# Side-chain changes in a minibinder against the GTP pyrophosphokinase HD domain

The target is the HD domain of Escherichia coli GTP pyrophosphokinase.

Target sequence: LLWRGVEMVEILSTLSMDIDTLRAALLFPLADANVVSEDVLRESVGKSVVNLIHGVRDMAAIRQLKATHTDSVSSEQVDNVRRMLLAMVDDFRCVVIKLAERIAHL

Starting binder sequence: DERRLTRRVLFAAGLLEFIDLFENVRSDVRRDAPPGDRDAQEFVARISRVIRGLQRVHRRVEARVQRLAGESPELQRLYERLARADARRRAA

The predicted pose of the binder on its target:
Amino acid sequence: LLWRGVEMVEILSTLSMDIDTLRAALLFPLADANVVSEDVLRESVGKSVVNLIHGVRDMAAIRQLKATHTDSVSSEQVDNVRRMLLAMVDDFRCVVIKLAERIAHL
Amino acid sequence: DERRLTRRVLFAAGLLEFIDLFENVRSDVRRDAPPGDRDAQEFVARISRVIRGLQRVHRRVEARVQRLAGESPELQRLYERLARADARRRAA
């Protein structure tokens, strides 16, 4: 899990991304797997990094919705799509981190 | 190497896909929103900021891709193959 974060940082580090983006990319696989608690993360790297991690996590929810037929869309799934759009609209860094994650899996 | 070049080409293509998505969403909101809708205007402004940020990152990735492709004739040929595959995918 940590080596995936290192690969994501390698991809992003040549793009002049800010330190919070790099920190969020490094820690995202551990945070997404719940290996590290949110409280520990917040104390270690601050609220901005935690918010980025949450935004990237919210983007993953849209994949689950797309995998289902429209007839099975629940109010919970609609809220997930709304959160994903808000994350993408609020901060482009979440999009950049998510793309790095997809590429690291290849 | 070939893996690093391929990853960056795919990253750039992914950025273009998101830029296109956001541009389409912005166009839809502009078309459908009633005149004077402040919430719609704020949403368009937020999308525009995201688009500009992604465009900046895309330019940086593309510059990196060009530098890597120029490191050897083998990498240049790989780049040209990947670029043709992406153009075909986008045209479909």
């Amino acid at each position: 899990l940590l080596w995936r974060g290192v690969e994501m940082v390698e991809i992003l580090s040549t793009l002049s991304m800010d330190i919070d983006t790099l920190r969020a990319a490094l820690l995202f696989p551990l945070a997404d797997a719940n290996v590290v608690s949110e409280d520990v993360l917040r104390e270690s790297v601050g609220k901005s990094v935690v918010n980025l991690i949450h935004g990237v996590r919210d983007m993953a929810a849209i994949r689950q919705l797309k995998a289902t037929h429209t007839d099975s869309v629940s109010s919970e799934q609609v809220d997930n799509v709304r959160r994903m759009l808000l994350a993408m609209v609020d901060d482009f860094r979440c999009v950049v981190i998510k793309l790095a994650e997809r590429i690291a899996h290849l | 190497d070939e893996r690093r070049l391929t990853r960056r080409v795919l990253f750039a293509a992914g950025l273009l896909e998101f830029i296109d998505l956001f541009e389409n969403v912005r166009s839809d909101v502009r078309r459908d929103a009633p005149p004077g809708d402040r919430d719609a205007q704020e949403f368009v402004a937020r999308i525009s900021r995201v688009i500009r940020g992604l465009q900046r990152v895309h330019r940086r990735v593309e510059a990196r891709v060009q530098r890597l492709a120029g490191e050897s004739p083998e990498l240049q040929r790989l780049y040209e193959r990947l670029a043709r595959a992406d153009a075909r995918r986008r045209a479909a």

All structures and binding outcomes here are computed, with no measured affinities behind them.

## Helix 1 near target Leu99 and Glu10

The first mutant changes binder Leu15 to Ile and ranks about level with the start, which remains the running best. Both side chains rest against target Leu99, so this helix 1 site appears to accept either branching pattern in a hydrophobic residue of this size.

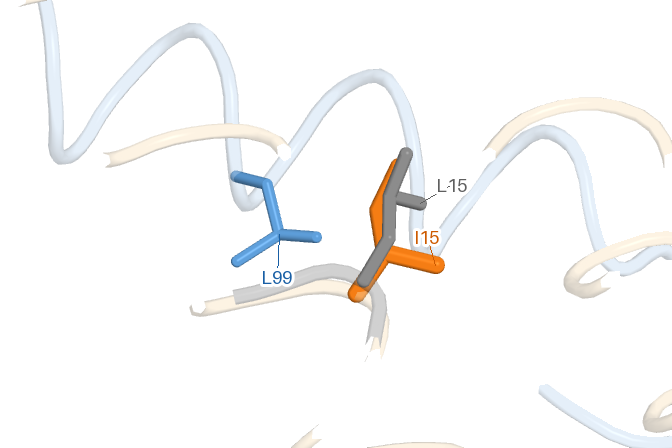
Binder Leu15 to Ile beside target Leu99, with the old side chain gray, the new one orange and the target blue. These views use one predicted model apiece and draw its polar contacts as dashes; the text goes by what most predictions agree on, which may be fewer bonds.

Changing Arg4 to Asn leaves computed binding about where it was, and the change is not kept. The arginine only grazes target Glu10 and the asparagine finds no lasting partner, so there is probably little to lose here.

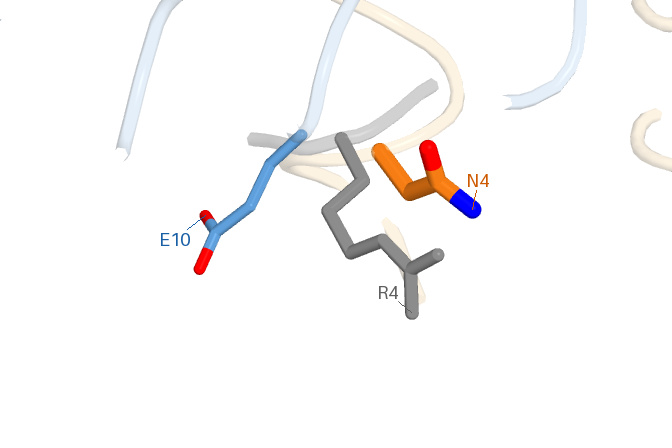
Binder Arg4 to Asn near target Glu10.

## The patches around target Val89 and Leu15

With Val50 to Ser, on helix 2, the design is predicted to bind slightly better and becomes the running best. Valine leans on target Phe92, whereas serine sits against target Val89 and hydrogen bonds to its backbone. Binder Ile47 also reaches that valine. A small hydroxyl can plausibly repay lost hydrophobic contact when a backbone partner is within reach.

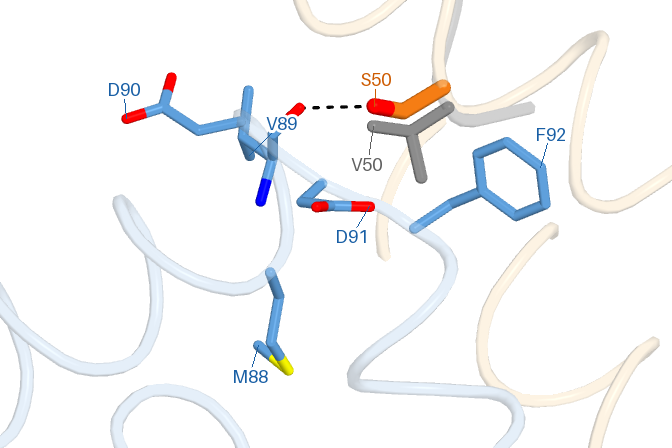
Binder Val50 to Ser beside the target stretch from Met88 to Phe92.

Arg8 to Phe together with Val61 to Ala ranks higher, and both changes carry forward. Where arginine skims target Glu10, Ile11 and Thr14, the ring settles on target Thr14 and Leu15. Alanine, on helix 2, gives up most of valine's contact with that same leucine. The ring may cover this patch more effectively, though neither change is tested alone.

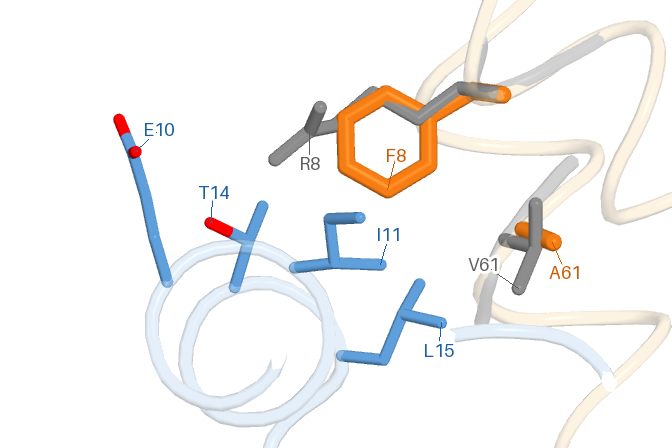
Binder Arg8 to Phe and Val61 to Ala around target Glu10, Ile11, Thr14 and Leu15.

For Glu17 to Asp with Phe22 to Leu, the predicted effect is large and positive, making this the running best. Binder position 17 loses a faint contact with target Arg102, and the leucine keeps target Met88 while letting go of Val89. Elsewhere, binder Arg7 and Ser50 gain hydrogen bonds to the backbones of target Ile103 and Met88, respectively. Smaller side chains may let helix 1 seat better, but the local contacts hardly explain so large a gain.

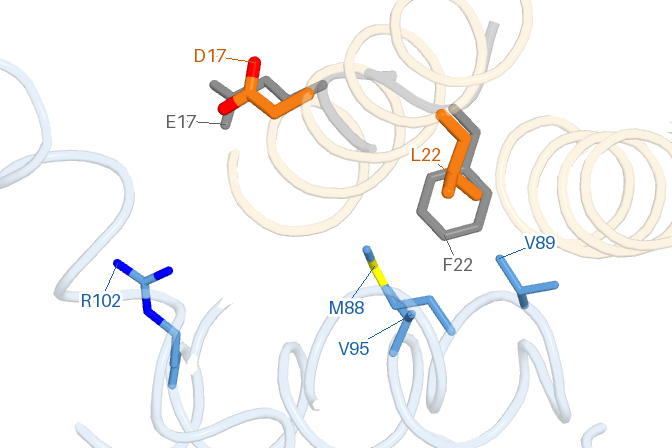
Binder Phe22 to Leu and Glu17 to Asp with target Met88, Val89, Val95 and Arg102.

## The surface around target Phe92 and Leu99

When Arg4 to Lys is paired with Gly53 to Val, computed binding drops sharply, and the pair is discarded. Lysine loses only a passing contact with target Thr14. Valine presses on target Phe92, which glycine scarcely meets. Since position 4 tolerated asparagine, crowding at 53 is the likelier cause: an added side chain can make a contact yet hold the surrounding surfaces apart.

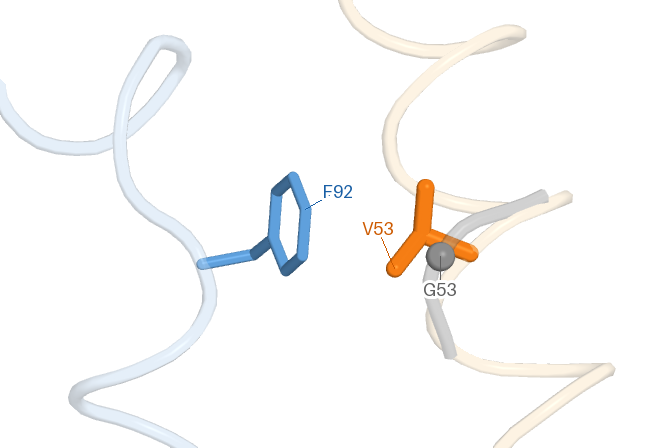
Binder Gly53 to Val next to target Phe92.

A mutant carrying Arg4 to Gln and Arg56 to Phe ranks about the same as the running best and is set aside. The arginines brush target Thr14 and Phe92, respectively, and neither replacement holds a steady contact. A hydrophobic ring presumably adds little unless it has a surface to lie on.

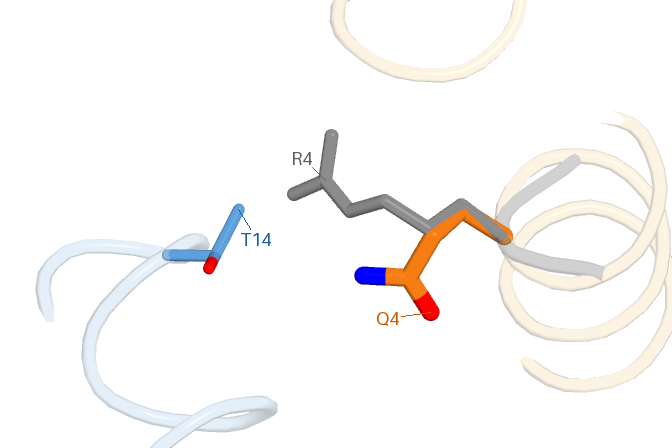
Binder Arg4 to Gln near target Thr14.

Leu15 to Trp with Leu54 to Ile is predicted to bind far worse, so both leucines stay. Tryptophan spreads from target Leu99 onto Val95 and Val96, while isoleucine keeps target Phe92 but loses Val95. Binder Arg7 also loses its hydrogen bonds to target Ile103 and Ala104. The bulky indole may displace helix 1, although its effect is not separated from the isoleucine's.

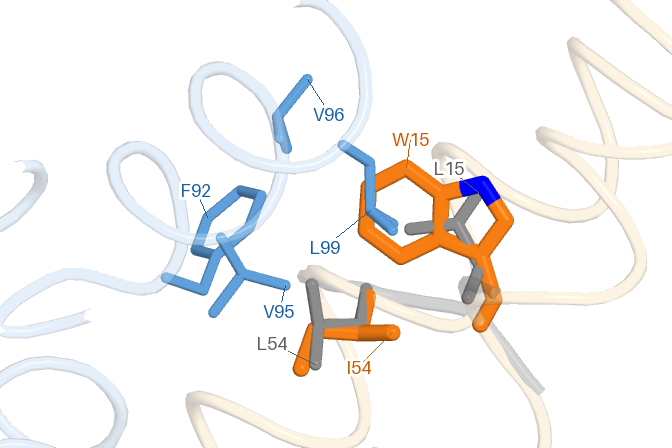
Binder Leu15 to Trp and Leu54 to Ile against target Phe92, Val95, Val96 and Leu99.

The predicted effect of Gly14 to Gln is roughly neutral, and glycine is retained. Glutamine turns a marginal contact with target Leu99 into real packing and hydrogen bonds to target Arg102. However, binder Arg7 loses its salt bridge to target Glu7, and binder Leu22 leaves target Met88, so gains and losses may cancel.

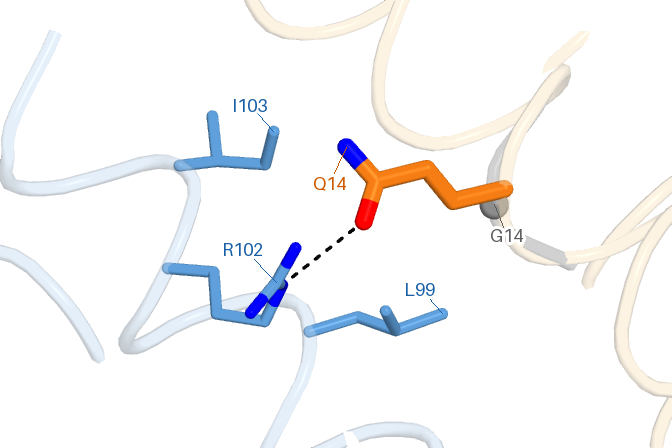
Binder Gly14 to Gln with target Leu99, Arg102 and Ile103.

## The helix 1 aromatics and the flanking arginines

Combining Arg7 to Leu, Phe8 to Arg and Phe18 to Ala makes little difference to the ranking, and the running best stands. Leucine swaps arginine's polar bonds for packing against target Ile103 and Leu106, while the new Arg8 hydrogen bonds to target Thr14. Alanine largely vacates the patch formed by target Met59, Ile62, Met88, Val95 and Leu99. Binder Asp17 and Leu21 now meet target Leu65, which may compensate.

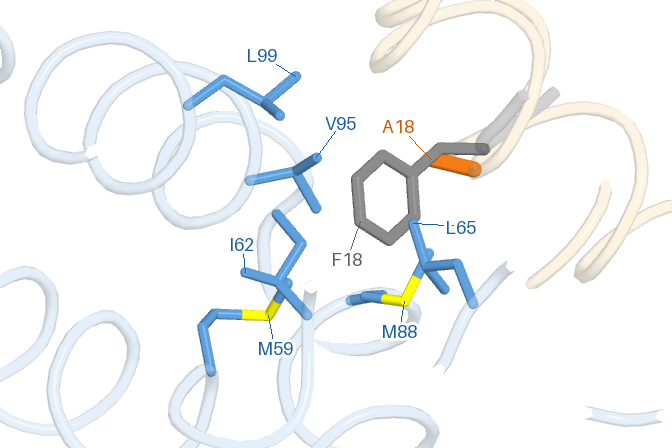
Binder Phe18 to Ala among target Met59, Ile62, Leu65, Met88, Val95 and Leu99.

Phe11 to Trp, Phe18 to Met and Arg60 to Ile together rank far lower and are dropped. Despite its size, tryptophan loses target Ile11 and Ala100, and methionine loses target Met59 and Leu99. Isoleucine cannot reproduce arginine's hydrogen bonds to the backbone of target Leu15 and Ser16, and binder Arg7 sheds its salt bridge. A poor fit at 11 could contribute, but no single change can be blamed.

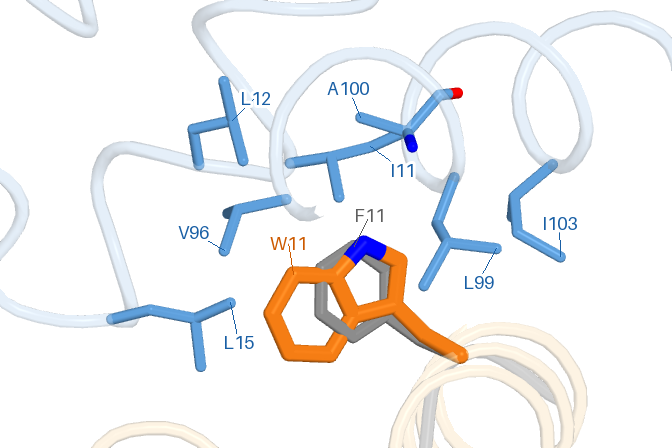
Binder Phe11 to Trp among target Ile11, Leu15, Val96, Leu99, Ala100 and Ile103.

With Arg60 to Val alone, computed binding goes down slightly, so arginine stays. Valine still touches target Leu15 but cannot hydrogen bond to the backbone there or at target Ser16. A long hydrogen bond donor seems to suit this spot, where a target helix gives way to a loop and carbonyls are likely to be available.

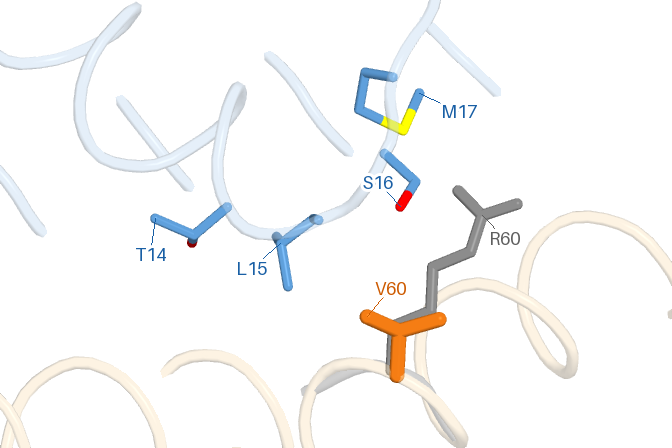
Binder Arg60 to Val beside target Thr14, Leu15, Ser16 and Met17.

Pairing Arg7 to Leu with Ser27 to Glu has a negative predicted effect, and neither is kept. Arginine's salt bridge to target Glu7 and its bonds to the backbone of target Ile103, Ala104 and Leu106 give way to simple packing on Ile103. Binder position 27 has no stable contact either way. The lost polar bonds are a plausible cause, but Leu7 also appeared in a neutral mutant, so any cost seems to depend on the accompanying changes.

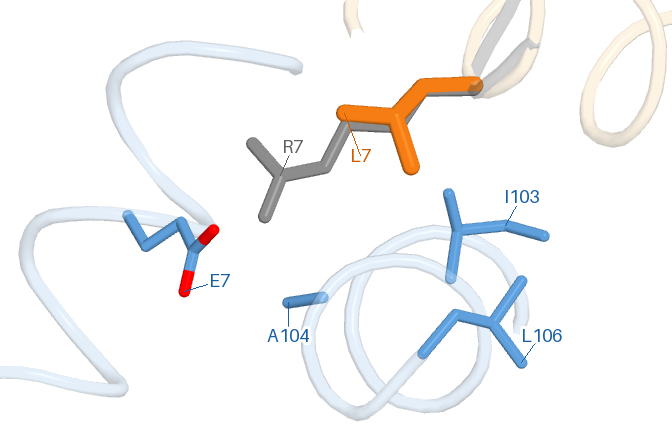
Binder Arg7 to Leu with target Glu7, Ile103, Ala104 and Leu106.

Phe8 to Tyr plus Phe18 to Trp is predicted to bind worse, leaving the running best in place. Tyrosine keeps target Leu15 and hydrogen bonds to target Thr14. Tryptophan retains the old ring's partners and adds target Met84, but binder Leu22 loses target Met88 and binder Arg7 loses some backbone bonds. Extra bulk at 18 may be disturbing the fit elsewhere.

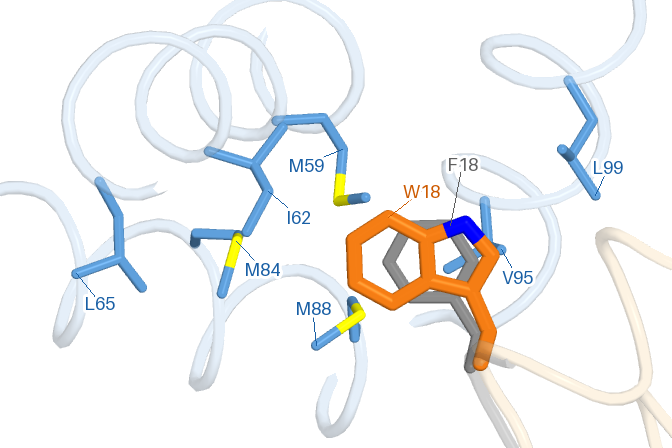
Binder Phe18 to Trp among target Met59, Ile62, Met84, Met88, Val95 and Leu99.

When Phe8 to Tyr comes with Phe18 to Ala, computed binding holds about steady, and the pair is not adopted. Tyrosine makes the same contacts as before, which points to tryptophan as the previous mutant's problem. Alanine again gives up most of the ring's packing, while binder Asp17 and Leu21 pick up target Leu65.

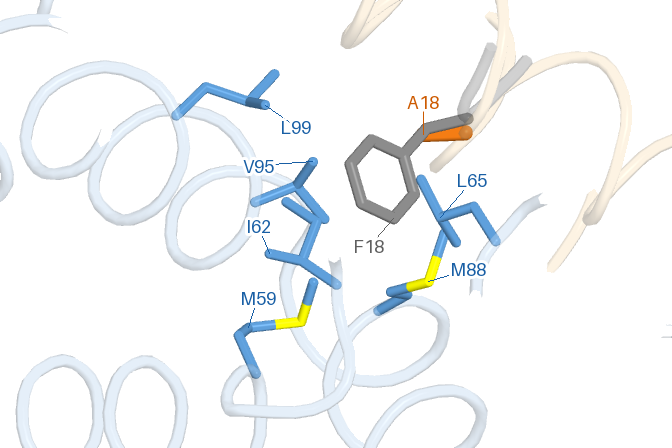
Binder Phe18 to Ala facing target Met59, Ile62, Leu65, Met88, Val95 and Leu99.

On its own, Phe18 to Leu ranks alongside the running best without replacing it. Leucine holds target Ile62, Met88 and Leu99 and releases Met59 and Val95. For all its contacts, the phenyl ring appears to be dispensable.

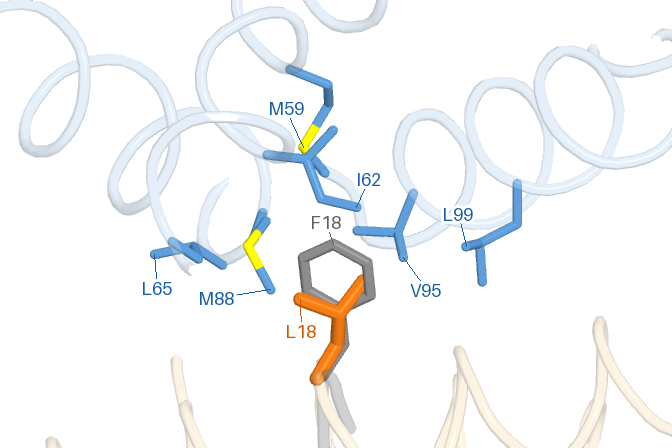
Binder Phe18 to Leu with target Met59, Ile62, Met88, Val95 and Leu99.

Phe11 to Leu, Phe18 to Ala and Leu21 to Phe together rank slightly higher, and all three enter the running best. Leucine at 11 keeps only target Leu15 and Ile103, and alanine at 18 makes just glancing contact. The ring at 21 extends from target Leu85 to Leu65, Val81 and Met88. Moving bulk along helix 1 may use room freed at 18, though the individual contributions are unresolved.

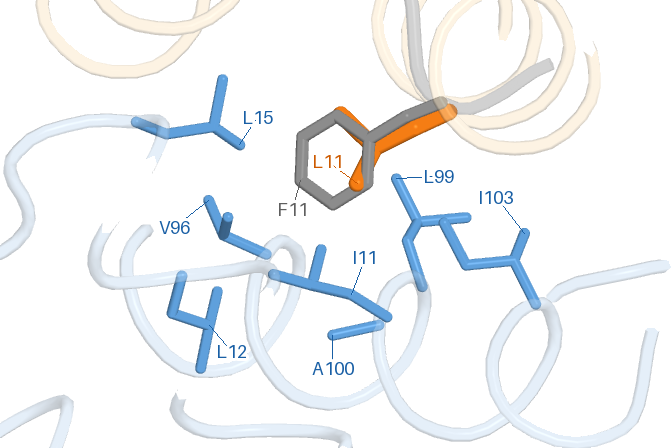
Binder Phe11 to Leu among target Ile11, Leu15, Val96, Leu99, Ala100 and Ile103.

## Helices 3 and 2 near target Lys66 and Phe92

Changing Arg89 to Trp, on helix 3, has a slightly negative predicted effect, so arginine is retained. It lies against target Lys66 despite their shared positive charge, whereas tryptophan has no consistent partner. Removing the repulsion also removes the packing, which may explain the small loss.

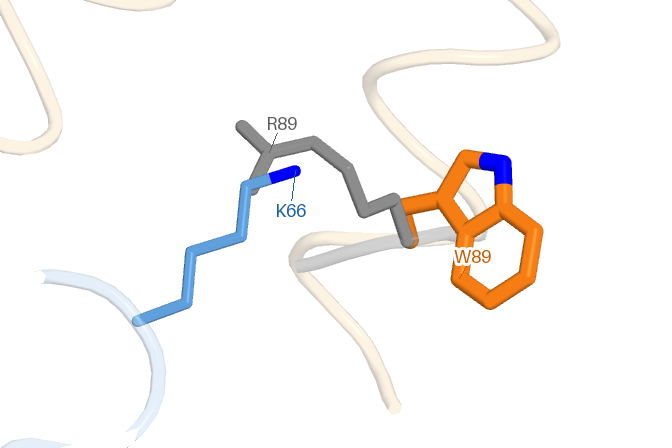
Binder Arg89 to Trp near target Lys66.

Leu54 to Asn with Gln55 to Glu is predicted to bind about as well as the running best and is not carried forward. Asparagine keeps target Phe92 but loses Val95, and binder position 55 stays clear of the target. Binder Ser50 loses its bond to target Val89, while binder Arg64 gains one to the backbone of target Thr14, perhaps offsetting the losses.

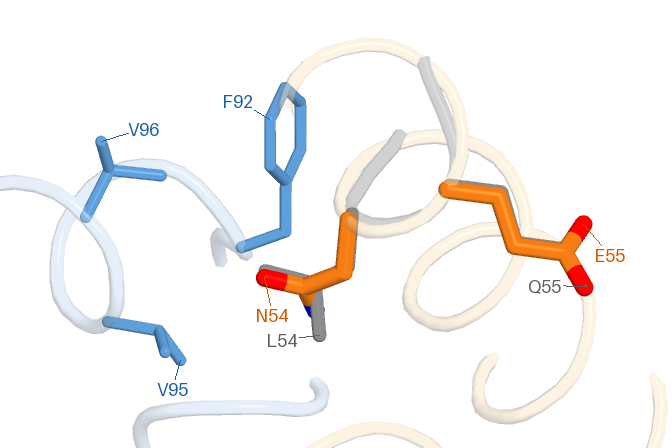
Binder Leu54 to Asn and Gln55 to Glu near target Phe92, Val95 and Val96.

## The whole interface

The best design overall ranks far above the start. It carries Arg8 to Phe, Phe11 to Leu, Glu17 to Asp, Phe18 to Ala, Leu21 to Phe, Phe22 to Leu, Val50 to Ser and Val61 to Ala.

Final binder sequence: DERRLTRFVLLAAGLLDAIDFLENVRSDVRRDAPPGDRDAQEFVARISRSIRGLQRVHRRAEARVQRLAGESPELQRLYERLARADARRRAA

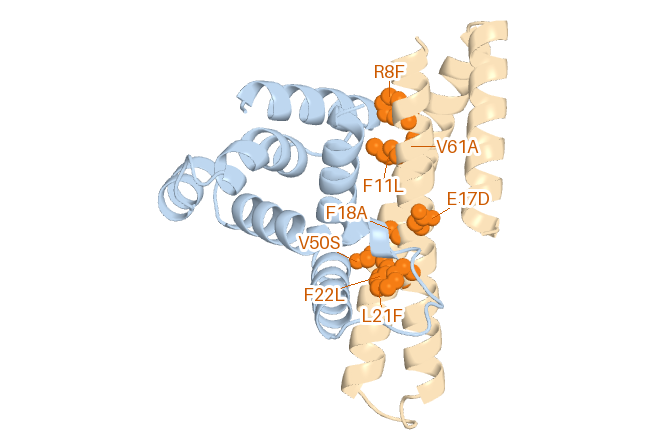
The final complex, with the target pale blue, the binder pale orange and side chains that differ from the start as orange spheres.

The predictions favor a hydrophobic helix 1 face with rings toward its ends and modest side chains between them. Binder Phe8 covers target Thr14 and Leu15, and binder Phe21 covers target Leu65, Val81, Leu85 and Met88. Leucines at binder positions 11, 15 and 22 meet target Ile103, Leu99 and Met88, respectively.

They also favor hydrogen bond donors that reach the target backbone: binder Arg7 at target Ile103 and Ala104, binder Ser50 at target Met88 and Val89, and binder Arg60 at target Leu15 and Ser16. Binder positions 4 and 56 appear permissive, and 18 can be small.

The main thing to avoid is extra bulk within the contact face. Every mutant with tryptophan at binder position 11, 15 or 18, or valine at 53, is predicted to bind worse, although each includes other changes. A larger side chain is best judged by whether the surrounding contacts survive it.